# Nanobody design review: a Prauserella alpha/beta hydrolase

The target is an alpha/beta hydrolase family protein from Prauserella.

Target sequence: MRPLAEELSARGHHVVVPDLRAGLSAVPCHDGLADRFDEQTPAEPLLVAGHSGAGPLLPHLAARRPGSRLLYIDAGLPTPGLSWRDTVPADLYDTLTGHATSPPNTSSSNTGAPNTGDADTESSQAAAHEALLQPWHTWFDPSPLDSAELRQAVLPEEPRVPVRFLHEPRPHADEPPSAYLRLSSPYDRALEQARARDLPVRSLDADHLAPTSTPGPVASAVETLARELE

Starting nanobody, numbered sequentially along the chain: EVQLVESGGGLVQPGGSLRLSCTTSTSISRFPLTGWYRQAPGKQRELVASISRDGSTNYADSMKGRFTISRDNARNTVFLEMNNLTTEDTAVYYCNAYLLPFGFDFTQYWGQGTQVTVSS

Predicted structure:
């Protein structure tokens, strides 16, 4: 999101890009993320924009800023009360979590004790939930990262996400006025959901990482949608 | 647009072997996970085998030791080698791939399927 923020700042907007990664160590993670957002943003109504996996967080992040509005950018829409684990096929979940790197204590009881119904199972689940997922680039579509410049911009900012975040139910929050910007075809279903909710929408023929790779057209669409939310 | 095209199905006697192929219209390295599902008449589609980008494999319990999944990145192809087939392996076999644009969202692509029939 930084290239997009730089473009919008060059156009005269006041843009803040908070680093929420430290919030992932909190329990619950969603509250830690909201706390880091609150600490790093002005105490006033905001346009809160989120890309991709940040989409479901936006209502919770904005909850402490009455009068705020949301902008989903090629993002998933909120599913309050459901965890990520609740919404995905088991084989995808197993693939993403099978290479999670633990703090030293996460794996031994599951590999050495097939018993699933005792205290070892609870301790093993807690340790597995503290394991960290592999960096995002190891399992998302790598084609936008073919450029060394894009890799250098994206990879150092990748979060290390604990497995327990995948199990944490998304918080319920009232949704403020919202808009949707679609950039790529994997998000056509989310665009249709946004249309069904009568949100202001725009669609670009771009790619998922366009906020980083081609921020100019994305910034123009953001400005248009921001005006429609006024 | 991602397209997956299966081939290699057919009629085979019990104890026989088949090799299924799935060719993708884009680089197979884009998919963190590719694999095979099957659906017998009147049953739900079920996982047969999957292979991750790093080569790690997963098999449904009933396929252990009989089926092998592999991939050829240069040909954008995923293979399913099926051995010691029984009549219970009769189904339409579907190629599957996941694309994760970034974050926790995903899209799933399916081929049109290839029929495997094992008849005594």
């Amino acid at each position: 999101m930084r290239p997009l923020a730089e473009e919008l700042s060059a156009r005269g907007h006041h843009v803040v890009v908070p680093d929420l990664r430290a919030g992932l160590s909190a329990v619950p993670c969603h509250d830690g993320l909201a706390d880091r957002f609150d600490e790093q943003t002005p105490a006033e109504p905001l346009l809160v924009a989120g890309h991709s996996g940040a989409g479901p967080l936006l209502p919770h992040l904005a909850a402490r800023r009455p009068g705020s509005r949301l902008l989903y950018i090629d993002a998933g829409l909120p599913t309050p009360g459901l965890s990520w684990r609740d919404t995905v096929p088991a084989d995808l979940y197993d693939t993403l979590t099978g290479h999670a790197t633990s703090p030293p204590n996460t794996s031994s009881s599951n590999t050495g004790a097939p018993n699933t119904g005792d205290a070892d199972t609870e301790s093993s689940q807690a340790a597995a939930h503290e394991a960290l997922l592999q960096p995002w680039h190891t399992w998302f579509d790598p084609s936008p990262l073919d450029s060394a410049e894009l890799r250098q911009a994206v990879l150092p900012e990748e979060p290390r996400v604990p497995v327990r975040f995948l199990h944490e139910p998304r918080p319920h929050a009232d949704e403020p006025p919202s808009a949707y910007l679609r950039l790529s075809s994997p998000y056509d279903r989310a665009l249709e959901q946004a249309r069904a909710r009568d949100l202001p929408v725009r669609s670009l023929d771009a790619d998922h990482l366009a906020p980083t790779s081609t921020p100019g057209p994305v910034a123009s669409a953001v400005e248009t949608l921001a005006r429609e939310l006024e | 647009e991602v397209q997956l095209v299966e081939s290699g199905g057919g009629l085979v006697q019990p104890g026989g072997s088949l090799r299924l192929s799935c060719t993708t219209s884009t680089s197979i390295s884009r998919f963190p996970l590719t694999g095979w599902y099957r659906q017998a008449p009147g049953k739900q589609r079920e996982l047969v085998a999957s292979i991750s980008r790093d080569g790690s494999t997963n098999y449904a319990d009933s396929m252990k030791g009989r089926f092998t999944i592999s991939r050829d990145n240069a040909r954008n192809t995923v293979f399913l080698e099926m051995n010691n087939l029984t009549t219970e392996d009769t189904a339409v076999y579907y190629c599957n791939a996941y694309l994760l644009p970034f974050g926790f969202d995903f899209t799933q692509y399916w081929g049109q399927g290839t029929q495997v029939t094992v008849s005594s």

All structures and binding outcomes here are computed predictions, untested by experiment.

## 1. L99Q

This round models L99Q in CDR3, and it appears to impair binding. In the parent, the best design so far, L99 rests against target D141. The variant has no reliable pose, so a dislike of polar side chains here is only an inference. L99 stays.

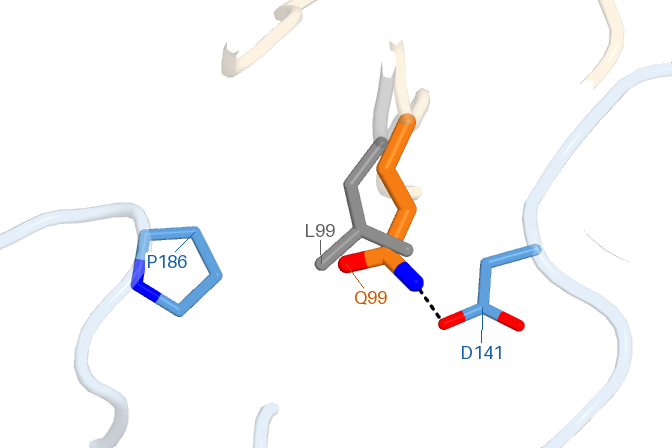
L99Q near target D141 and P186, with the old side chain gray, the new one orange and target residues blue. Throughout, dashed lines are the polar contacts of just the one model drawn; a bond that most other predictions lack is treated as absent in the text.

## 2. P101F

The P101F variant's predicted binding parallels the parent's. Phenylalanine keeps proline's contacts with target P186 and Y187 and adds H208, which binder F102 gives up. That handover may explain why the larger ring brings no net gain. P101 stays.

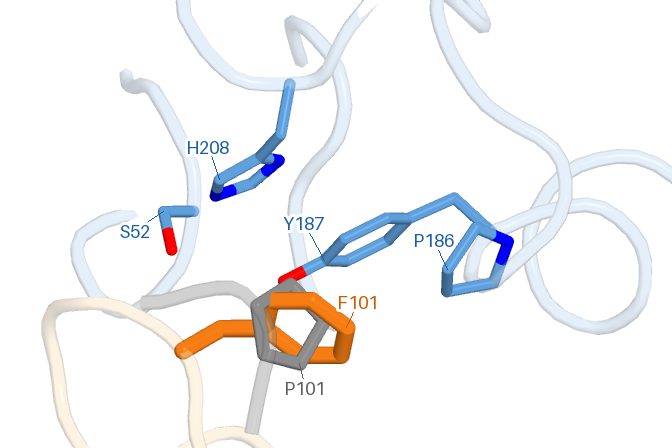
P101F beside target P186, Y187 and H208.

## 3. L33F and Y98V

Together, L33F in CDR1 and Y98V in CDR3 are predicted to disfavor binding. Binder L33 lies against target D91 and T95, while Y98 contacts P89 and L92 and hydrogen-bonds to D91. Valine lacks tyrosine's reach and hydroxyl, and phenylalanine may crowd the patch, but no dependable pose emerges to test either explanation. Both are dropped.

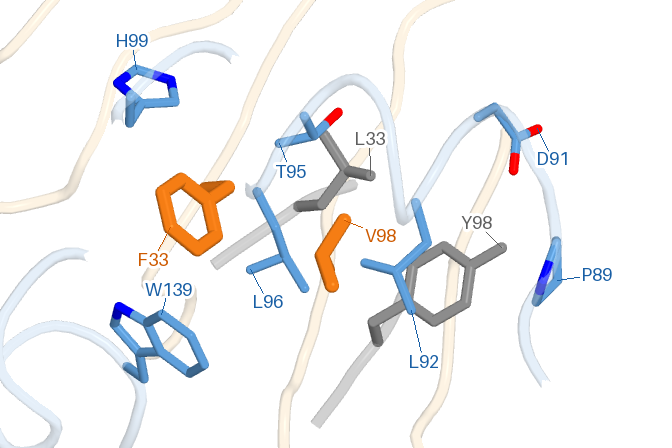
L33F and Y98V near target P89, D91, L92 and T95.

## 4. G103Y

Modeled binding by the G103Y variant resembles the parent's. Glycine only grazes the target, whereas tyrosine meets target W136, F140, E158 and P159 and forms a backbone hydrogen bond with G53. Losses elsewhere, including binder F102's hydrogen bond to target S52, may cancel the benefit. G103 stays.

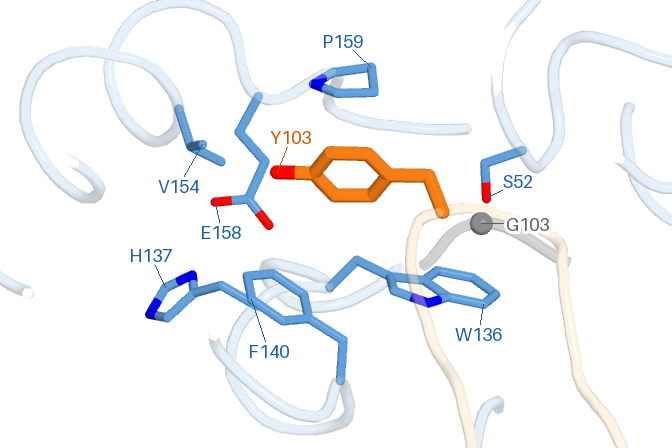
G103Y among target W136, F140, E158 and P159.

## 5. P101M, F102R and F106W

Modeled here are P101M, F102R and F106W, and together they appear to enhance binding. M101 keeps target P186 and Y187 and adds H208. R102 retains W136 and the backbone hydrogen bond to target S52, exchanges F140 and H208 for L209, and gains a backbone bond with G53. W106 covers target V88, P89 and L92, as phenylalanine did.

Flexible side chains may settle the loop better while the larger ring buries more nonpolar surface, but no replacement can be credited alone. This variant becomes the parent.

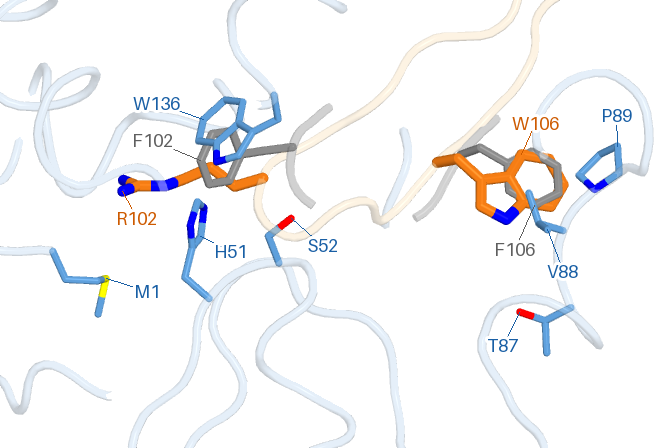
F102R and F106W with target S52, V88, P89 and W136.

## 6. S52E

With S52E in the binder's CDR2, predicted binding outperforms the parent's. Serine scarcely reaches target T95; glutamate lies against it and hydrogen-bonds to target H99. The longer side chain probably spans a gap, bringing an acceptor to the histidine. Binder R102 also picks up target F140. E52 is carried forward.

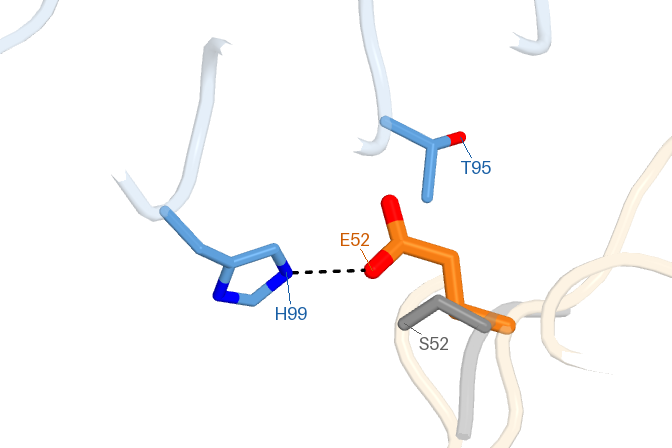
Binder S52E beside target T95 and H99.

## 7. L99V

L99V in CDR3 has a neutral influence on predicted binding. In this parent, leucine only brushes target P186, and valine makes no lasting contact. Binder R102 and F104 shed some packing without evident cost. Alongside round 1, this suggests that nonpolar character matters more here than any particular contact. L99 stays.

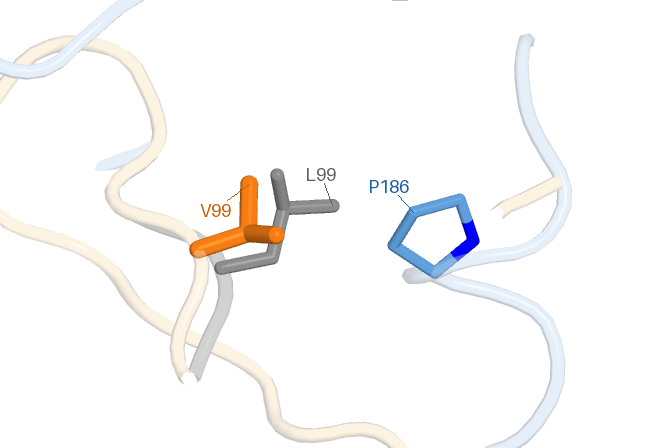
L99V near target P186.

## 8. Y98F, L100M and D105W

Computed binding by the Y98F, L100M and D105W variant trails the parent's by a wide margin. In the parent, Y98 hydrogen-bonds to target D91, L100 contacts L96 and W139, and D105 hydrogen-bonds to Y187 and the G76 backbone.

The variant finds no trustworthy pose. Removing the hydroxyl and exchanging a small carboxylate for a bulky ring could disrupt those polar anchors, though the effects cannot be separated. None is kept.

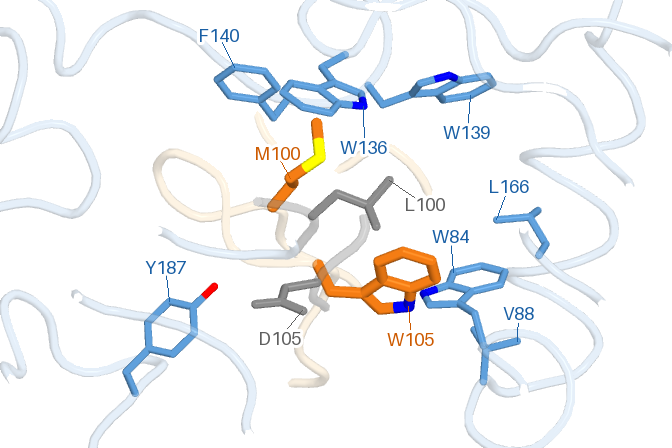
D105W and L100M, laid onto the parent's pose, near target W84, W136, W139 and Y187.

## 9. E52D, M101V and D105N

This round models E52D, M101V and D105N, which appear to impair binding severely. Shorter side chains lose reach: D52 keeps target T95 but misses H99, and V101 misses H208. N105 gives up the hydrogen bonds to target G76 and Y187 for one to the P186 backbone.

The pose shifts, and binder Y98 separates from target D91. Several anchors seem to loosen at once, and the parent stands.

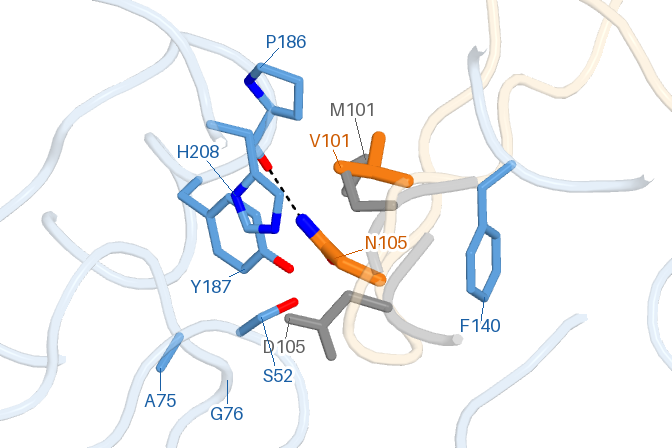
D105N and M101V near target G76, P186, Y187 and H208.

## 10. F104V

The F104V variant underperforms the parent in predicted binding. F104 sits in a hydrophobic pocket formed by target W84, L96, L133, W136 and V161. Valine preserves the backbone hydrogen bond to W84 but touches only W84 and L166, probably leaving the pocket underfilled. F104 stays.

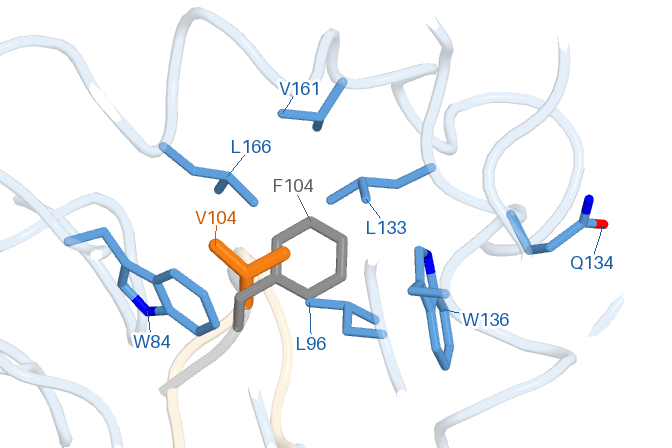
F104V among target W84, L96, L133, W136, V161 and L166.

## 11. Y98F, M101Q and W106Y

Within CDR3, Y98F, M101Q and W106Y together have a neutral influence on modeled binding. F98 loses target D91, as does the hydrogen bond from binder Y37, and Q101 loses target P186. Y106 preserves tryptophan's contacts and adds a hydrogen bond to the target T87 backbone.

That bond and new packing by binder L33 and L47 may compensate. Y98's hydroxyl is dispensable in this combination, so its loss alone is unlikely to explain round 8. The parent is unchanged.

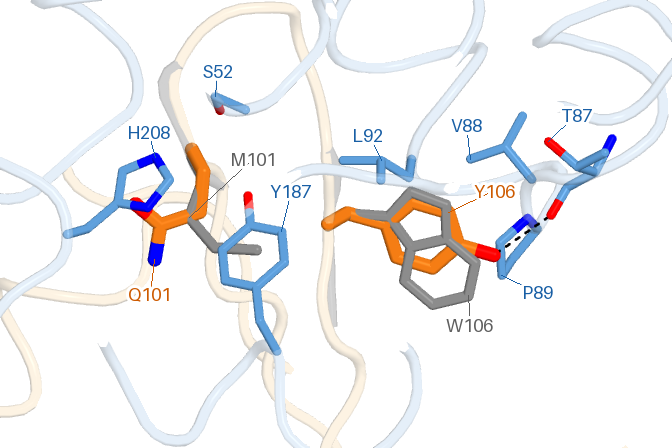
W106Y and M101Q with target T87, V88, P89, L92, Y187 and H208.

## 12. G103T and F104L

Predicted binding by the G103T and F104L variant surpasses the parent's. T103, like glycine, makes only glancing contact. L104 keeps target W84, W136 and V161 and trades L96 and L133 for F165 and L166. Elsewhere, binder R30 regains a salt bridge with target D141.

Leucine may suit the pocket's shape while threonine restrains the loop, but the contacts do not settle which matters. Both are carried forward.

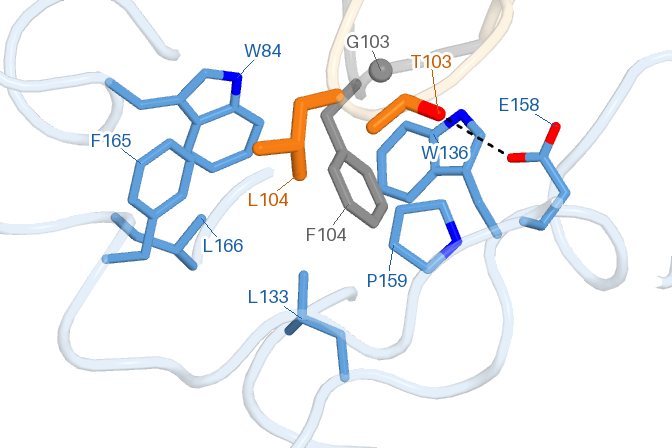
F104L and G103T near target W84, W136, E158, F165 and L166.

## 13. R102L and L104W

The replacements modeled here are R102L and L104W, and they appear to impair binding greatly. In this parent, R102 forms a salt bridge with target E158. Leucine keeps the backbone bonds to target S52 and G53 but cannot pair with that charge.

W104 leaves target F165 and L166 for a surface including L133, Q134, P135 and W139, and binder R30 loses its salt bridge. Lost charge pairing, excess bulk or both could be responsible. Neither is kept.

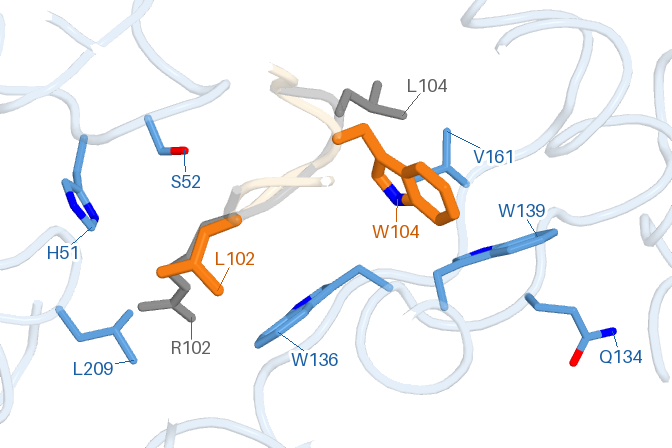
R102L and L104W near target H51, S52, Q134, W136 and W139.

## 14. E52S, L99W and D105W

The E52S, L99W and D105W variant falls far below the parent in predicted binding. Serine forfeits the hydrogen bond to target H99, and W99 contacts target P186 instead of D141. W105 reaches target R189 and A190 and bonds to the P186 backbone, but loses aspartate's bonds to G76 and Y187.

The pose shifts, suggesting that the added bulk displaces the binder as its polar anchors disappear. The parent stands.

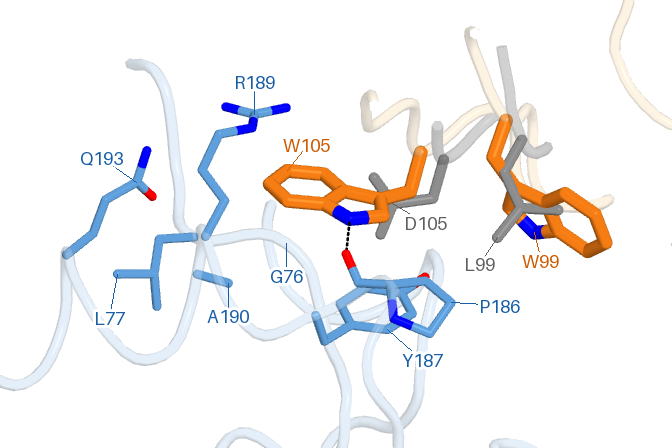
D105W and L99W near target G76, P186, Y187, R189 and A190.

## What the predictions favor

The best design comes from round 12 and carries S52E, P101M, F102R, G103T, F104L and F106W. Its interface is modeled with confidence, and its predicted binding is far better than the starting design's.

Final sequence: EVQLVESGGGLVQPGGSLRLSCTTSTSISRFPLTGWYRQAPGKQRELVASIERDGSTNYADSMKGRFTISRDNARNTVFLEMNNLTTEDTAVYYCNAYLLMRTLDWTQYWGQGTQVTVSS

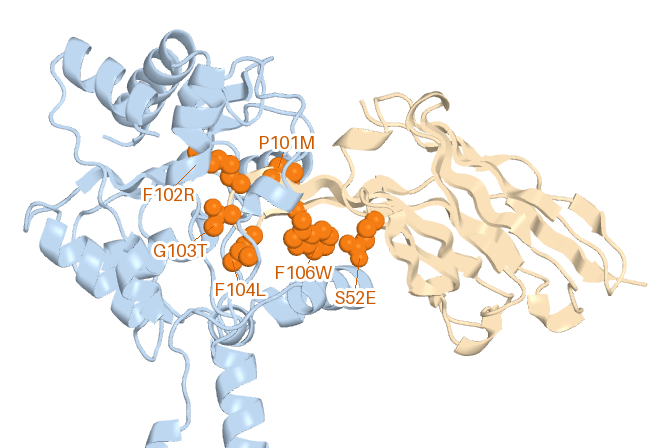
The final complex, with the target pale blue, the binder pale orange and side chains that differ from the start as orange spheres.

The predictions favor a CDR3 that combines fitted nonpolar packing with polar anchors. Position 104 suits leucine or phenylalanine against target W84, W136 and V161. Aromatics at 98 and 106 cover target P89 and L92, while L100 meets W139. R102 pairs with target E158, and D105 bonds to G76 and Y187. Positions 101 and 103 are more permissive. Outside CDR3, glutamate at 52, reaching target H99, is the only replacement shown to help by itself; binder R30 and Y37 engage target D141 and D91, respectively.

The predictions argue against glutamine at 99 and valine at 104, and against the pairs L33F with Y98V and R102L with L104W. Every variant that replaces D105 fares far worse, always alongside other changes, so keeping that aspartate is prudent. Extra bulk offers little expected benefit when it costs an existing hydrogen bond or salt bridge.